Client: The target is a bacterial DUF4143 domain-containing protein, with this sequence: MNYGGLPALISMNNSTQKMDYLKGIFNNVYLKDVIERNKIKNKDEINILIDILASSIGAFTNPTKISNIFVTEKHSKYTHKTISSHIDFLEEAYLISKANRYDIKGRKYIAANLKYYFTDVGLRNARLNFRQQEPTYLMENVVYNKLLARGYSVDVGVVEVNQRNSEGKNVRKQLEVDFVTNMGSQRYYIQVAYDLSTEEKQNQEYNSFRNIPDSFKKIVIVNGTSKPWRNDEGYVIMGMKYFLLNSESLDF

The starting nanobody, numbered sequentially like the target, is: QVQLVESGGGLVQAGGTLKLSCAASGSINNFLSTAWYRQAPGKQRELVASIFSSGTPSYADSVKGRFTISKDNAENTLYLRMNSLKPEDTAVYYCKALRFPRDDLRDYWGQGTQVTVSS

Consultant: Every statement here about binding rests on computed structures, and neither the structures nor the outcomes come from measurement.

Client: What happens with Ser33 to Gly and Phe100 to Met in the nanobody?

Consultant: The pair is predicted to be neutral, so the starting design remains the current lead. In CDR1, glycine gives up the hydrogen bond from Ser33 to target Glu73. In CDR3, Phe100 lies against target Ser55 and Ser56, whereas methionine settles on Ile52. That hydrophobic contact may offset the lost bond.

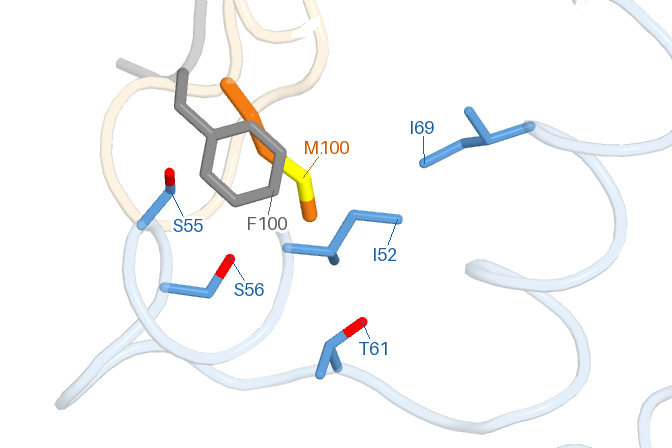
Phe100 to Met near target Ile52, Ser55 and Ser56, with the old side chain gray, the new one orange and target residues blue. Dashes in these pictures mark polar contacts in a single prediction; the discussion ignores those that don't recur across predictions.

Client: What about Ser33 to Ala with Phe52 to Tyr?

Consultant: This mutant is predicted to bind much more weakly, and no reliable complex emerges. Alanine cannot hydrogen bond to target Glu73, while tyrosine adds a hydroxyl to a CDR2 ring that rests on target Ile48 and Ile69. Since the glycine mutant tolerates losing that bond, the hydroxyl is a plausible suspect.

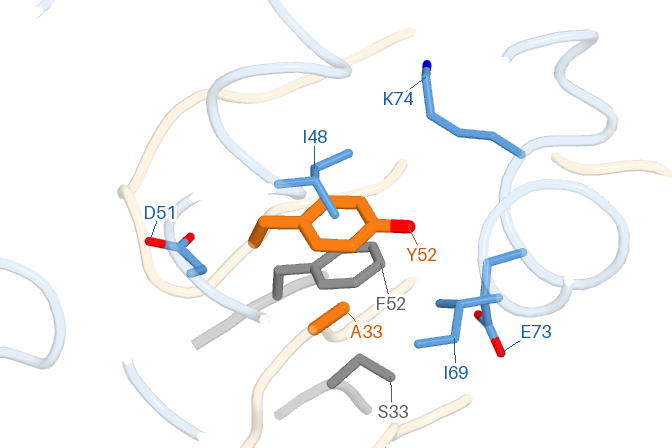
Phe52 to Tyr and Ser33 to Ala, with target Ile48, Ile69 and Glu73.

Client: And Ser33 to Asp with Leu105 to Asp?

Consultant: The predicted effect is strongly deleterious, with no dependable binding mode. Asp33 would put a negative charge beside target Glu73, and Asp105 would replace a CDR3 leucine that covers target Ile69. Either repulsion or lost hydrophobic packing could be responsible.

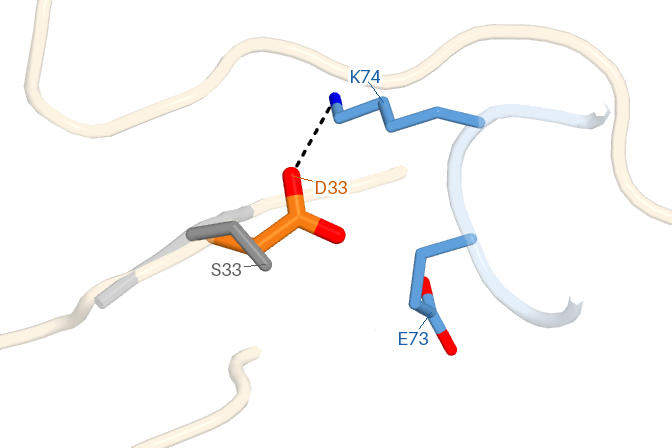
Ser33 to Asp, with target Glu73 and Lys74.

Client: How does Ala35 to Asn fare alongside Phe52 to Tyr?

Consultant: Far weaker binding is predicted, again without a credible complex. Ala35 in CDR1 only grazes target Glu73, and asparagine may crowd that spot. Both mutants carrying Tyr52 fare badly, which strengthens the suspicion about its hydroxyl, although it never appears alone.

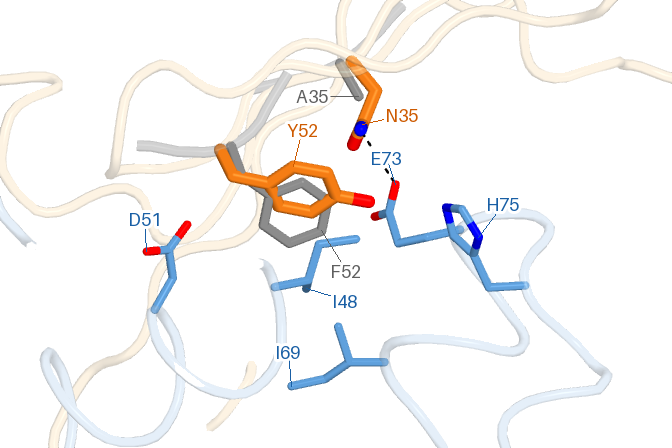
Phe52 to Tyr and Ala35 to Asn, with target Ile48, Ile69 and Glu73.

Client: What do Phe52 to Trp and Asp103 to Asn do?

Consultant: They are predicted to tighten binding, and this mutant becomes the current lead. Tryptophan keeps target Ile48 and Ile69 and extends to Glu73 and Lys74, so the site apparently accepts a broader ring. In CDR3, Asp103 hardly meets the target, but Asn103 hydrogen bonds through its backbone to target Lys65. Either gain may outweigh the hydrogen bonds that binder Tyr37 and Ser50 lose to the target backbone.

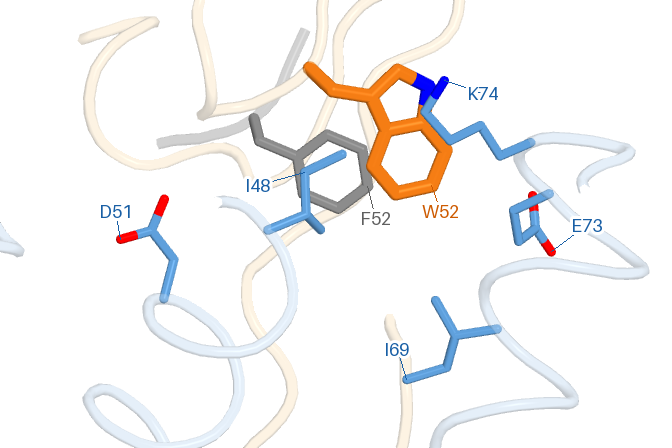
Phe52 to Trp, with target Ile48, Ile69, Glu73 and Lys74.

Client: What of Thr56 to Val and Pro57 to Thr, both in CDR2?

Consultant: Predicted binding is weaker than for the current lead. Thr56 only brushes target Asp44, while valine presses against Asp44 and Ile48; position 57 makes no lasting contact either way. Binder Ser54 loses its hydrogen bond to Asp44, and Asn103 its bond to target Lys65. A nonpolar group may suit the carboxylate poorly, or removing proline may loosen the loop.

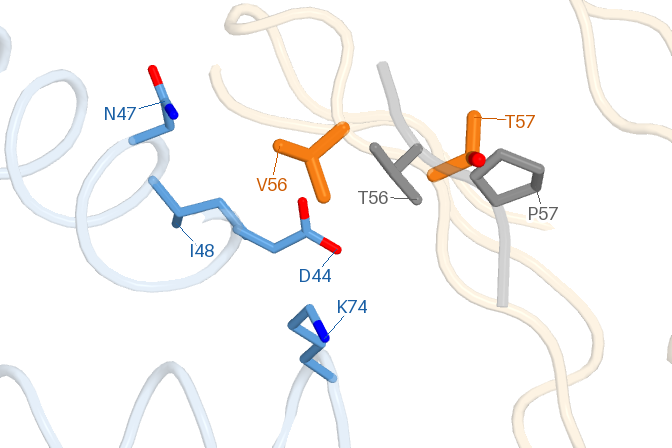
Thr56 to Val and Pro57 to Thr, with target Asp44, Asn47 and Ile48.

Client: Suppose Ser58 goes to Arg and Phe100 to Tyr?

Consultant: That combination is predicted to be beneficial and takes over as the current lead. Ser58 in CDR2 scarcely reaches target Lys74, whereas arginine forms a salt bridge with Asp44, lies against His75 and hydrogen bonds to its backbone. The ring at binder position 100 moves from target Asp51, Ser55 and Leu128 onto Ile52 and Ile69, and its backbone bonds to Ser55. Both longer reach and a more hydrophobic seat could contribute.

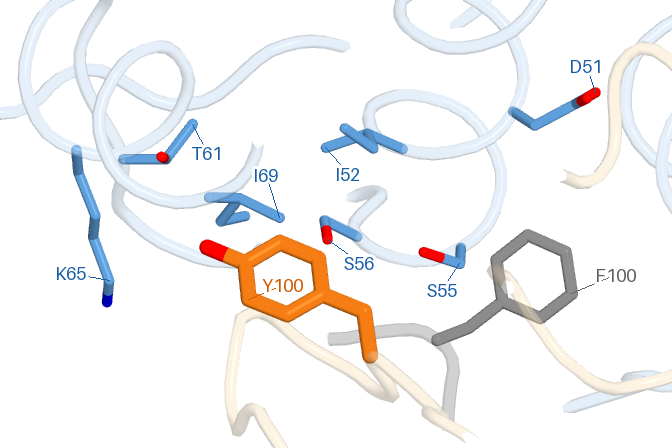
Phe100 to Tyr, with target Asp51, Ile52, Ser55 and Ile69.

Client: What about Asn29 to Gly with Asn30 to His in CDR1?

Consultant: This mutant is predicted to bind more tightly, making it the current lead. Position 29 stays at the fringe near target Arg131. Asn30 leans on Arg131, but histidine lays its ring against target Asp51 and Leu128 instead. Framework residues Asn73 and Asn76 of the binder now hydrogen bond to Arg131. Glycine may help the loop rearrange, though the two substitutions cannot be separated.

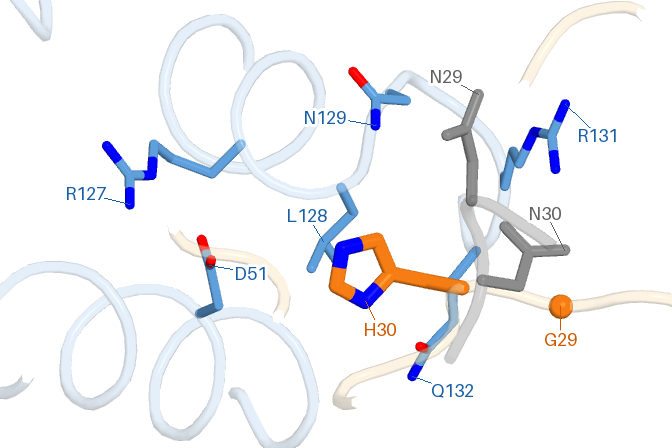
Asn30 to His and Asn29 to Gly, with target Asp51, Leu128 and Arg131.

Client: How about Ser54 to Asp and Arg58 to Glu?

Consultant: The pair is predicted to be deleterious, so the current lead stands. Ser54 in CDR2 hydrogen bonds to target Asp44, and aspartate replaces that bond with neighboring like charges. Glu58 gains a salt bridge to target Lys74 but gives up His75, while binder Trp52 slips off Ile69 and His75. The new salt bridge seems insufficient compensation.

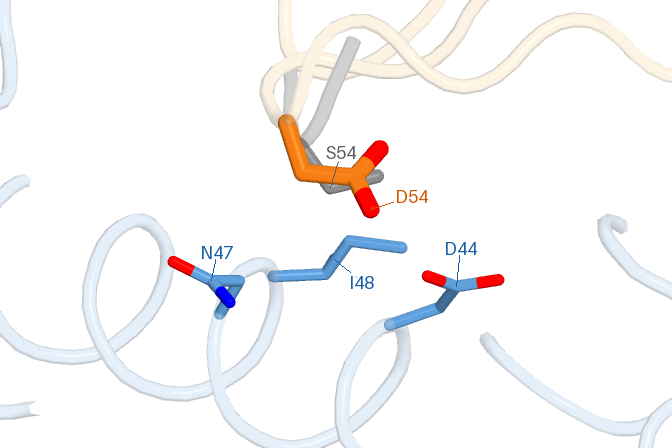
Ser54 to Asp, with target Asp44, Asn47 and Ile48.

Client: And Arg58 back to Ser, together with Leu105 to Asp?

Consultant: Much weaker binding is predicted, and the nanobody shifts on the target. Serine touches target Lys74 but loses arginine's hold on His75. Leu105 rests against target Glu73 in the current lead, whereas aspartate makes no stable contact. Earlier leads manage with Ser58, and both Asp105 mutants fare very poorly, so an acid near Glu73 may be the larger problem.

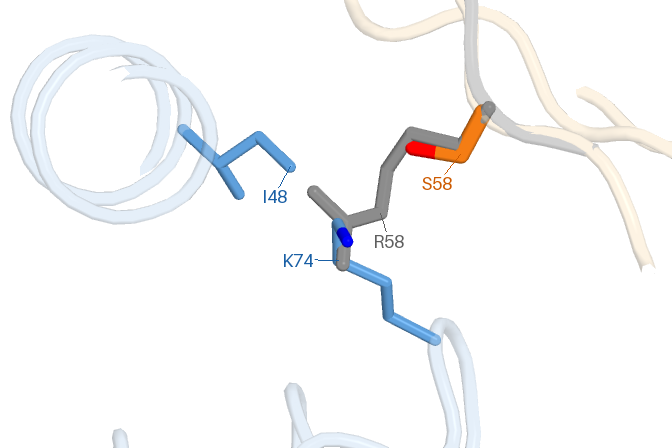
Arg58 to Ser near target Ile48 and Lys74, with the old binder overlaid on the new pose.

Client: What comes of Tyr100 to Glu and Asn103 to Ser?

Consultant: This mutant is predicted to bind more weakly. Ser103 preserves asparagine's hydrogen bonds to target Ser56 and the Phe60 backbone, and adds one to Lys65. Glu100 keeps Ile69 and bonds through its backbone to Ser55, but loses Ile52. Phenylalanine, methionine and tyrosine all offer more nonpolar surface here, so a charge beside the target's isoleucines is the likelier cost.

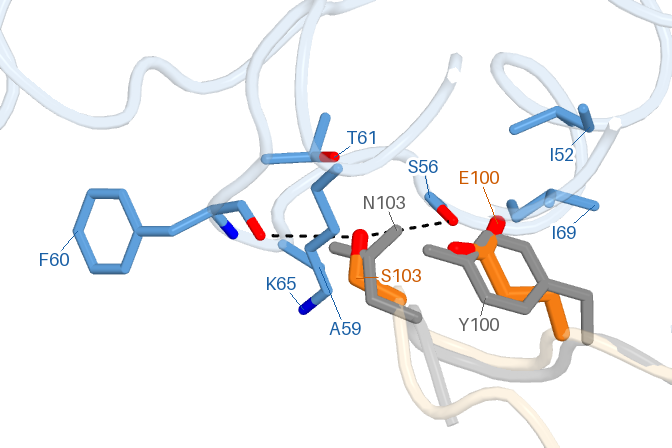
Asn103 to Ser and Tyr100 to Glu, with target Ile52, Ser56, Phe60 and Ile69.

Client: What happens with Ser53 to Tyr and Arg58 to Phe?

Consultant: A large loss of binding is predicted, with the nanobody repositioned. Ser53 in CDR2 hydrogen bonds to target Asp51; tyrosine only packs there and reaches Leu128, which binder His30 loses. Phe58 lies against target Lys74 and His75 but cannot supply arginine's hydrogen bond. Binder Ser54 also lets go of Asp44, suggesting that the added bulk disturbs the loop's polar contacts.

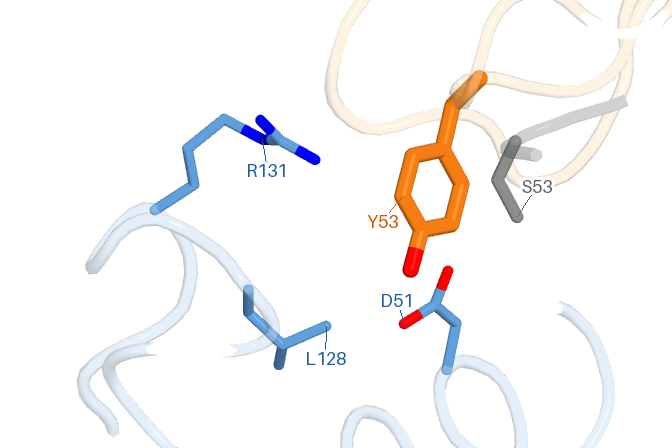
Ser53 to Tyr near target Asp51 and Leu128, with the old binder overlaid on the new pose.

Client: And Ser53 to Pro with Thr56 to Asn?

Consultant: These are predicted to be highly deleterious, and the binding mode moves. Proline contacts target Asp51 and Leu128, and its backbone bonds to Asn129, but serine's hydrogen bond to Asp51 is gone. In the current lead Thr56 hydrogen bonds to target Asp44; Asn56 holds nothing steadily, and binder Ser54 loses Asp44 too. Small hydroxyl side chains appear well matched to these two aspartates.

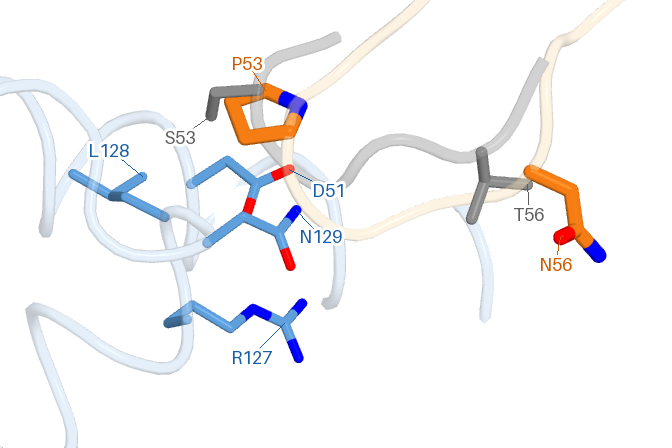
Ser53 to Pro and Thr56 to Asn near target Asp51, Leu128 and Asn129, with the old binder overlaid on the new pose.

Client: How do Leu32 to Gln and Ser54 to Lys fare?

Consultant: The mutant is predicted to bind far more weakly. Leu32 in CDR1 covers target Ile52, a contact glutamine trades for a hydrogen bond to Ser55. Lysine might seem a natural partner for target Asp44, yet it leaves Asp44 and Ile48 for Asn47, Asp51 and Arg127. It may be too long to do serine's job.

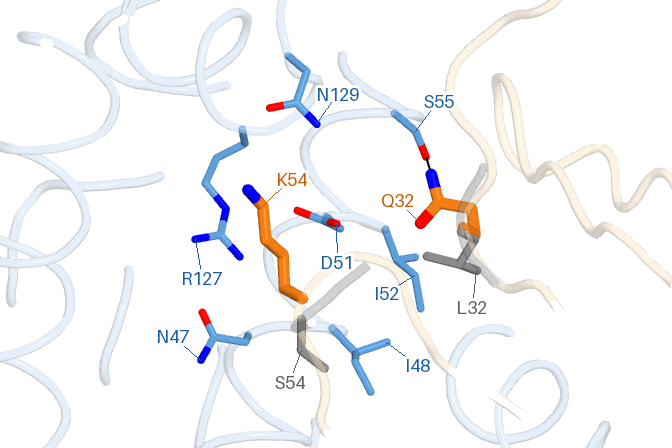
Ser54 to Lys and Leu32 to Gln, with target Asn47, Asp51, Ile52, Ser55 and Arg127.

Client: What about Leu32 to Met with Trp52 to Gln?

Consultant: Predicted binding falls sharply, leaving no trustworthy complex. Methionine is a fairly conservative replacement for the leucine on target Ile52. Glutamine, however, removes the ring spanning target Ile48, Ile69, Glu73 and His75, which is probably the greater loss.

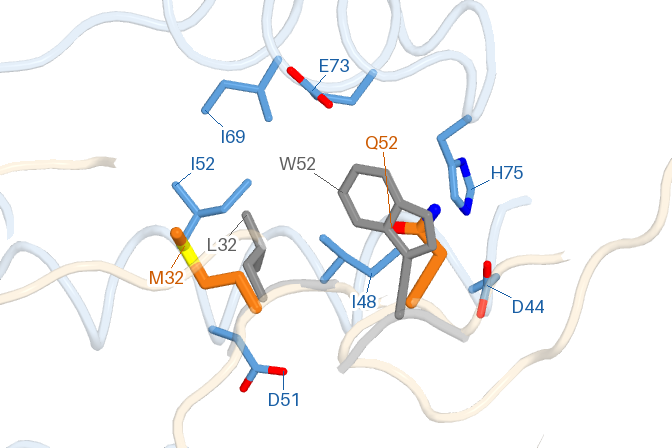
Trp52 to Gln and Leu32 to Met near target Ile48, Ile52 and Ile69, with the mutant overlaid on the earlier pose.

Client: And Leu32 to Arg with Arg102 to Met?

Consultant: This pair is predicted to be severely deleterious, and no convincing arrangement is found. Arg32 would bring a charge against target Ile52. Arg102 in CDR3 hydrogen bonds to the target backbone at Ser55, Ile57 and Gly58 and rests on Ala59 and Tyr137; methionine cannot replace its side-chain bonds. Either change could explain the result.

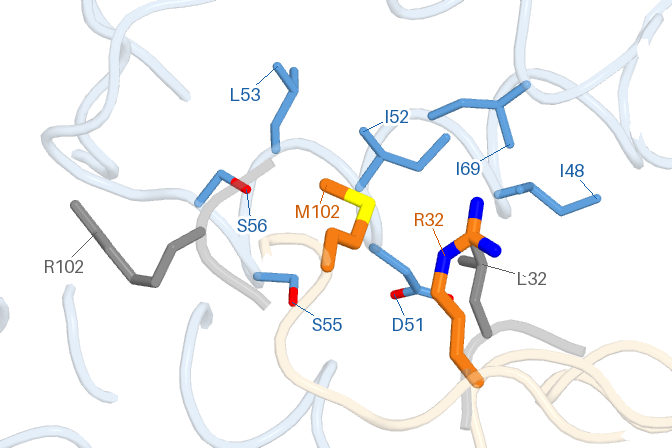
Arg102 to Met and Leu32 to Arg near target Ile52, Ser55 and Ser56, with the mutant overlaid on the earlier pose.

Client: Which design comes out best overall?

Consultant: The current lead, carrying Asn29 to Gly, Asn30 to His, Phe52 to Trp, Ser58 to Arg, Phe100 to Tyr and Asp103 to Asn. It is predicted to bind much more tightly than the start, with a confidently modelled interface. Its sequence is: QVQLVESGGGLVQAGGTLKLSCAASGSIGHFLSTAWYRQAPGKQRELVASIWSSGTPRYADSVKGRFTISKDNAENTLYLRMNSLKPEDTAVYYCKALRYPRNDLRDYWGQGTQVTVSS

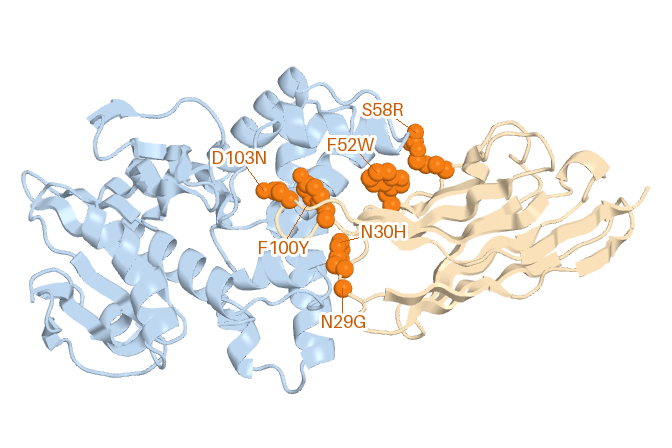
The whole final complex, with the target pale blue, the binder pale orange and side chains that differ from the start as orange spheres.

Client: So what does this target want from a binder?

Consultant: The predictions favor hydrophobic cover for target Ile48, Ile52 and Ile69, supplied by binder Leu32, Trp52 and Tyr100. Around that core, they favor small hydroxyl side chains at binder positions 53, 54 and 56, facing target Asp51 and Asp44, along with Arg58 on target His75 and His30 on Leu128. In CDR3, Arg102 and Asn103 bond to the target stretch from Ser55 to Phe60, while Lys96 pairs with target Glu73 and Leu98 and Leu105 rest against it.

They disfavor acids at binder positions 33, 54, 100 and 105, tyrosine or glutamine at 52, bulk or proline at 53, lysine at 54, and replacing Leu32. Because the substitutions come in pairs, each single-position preference remains an inference.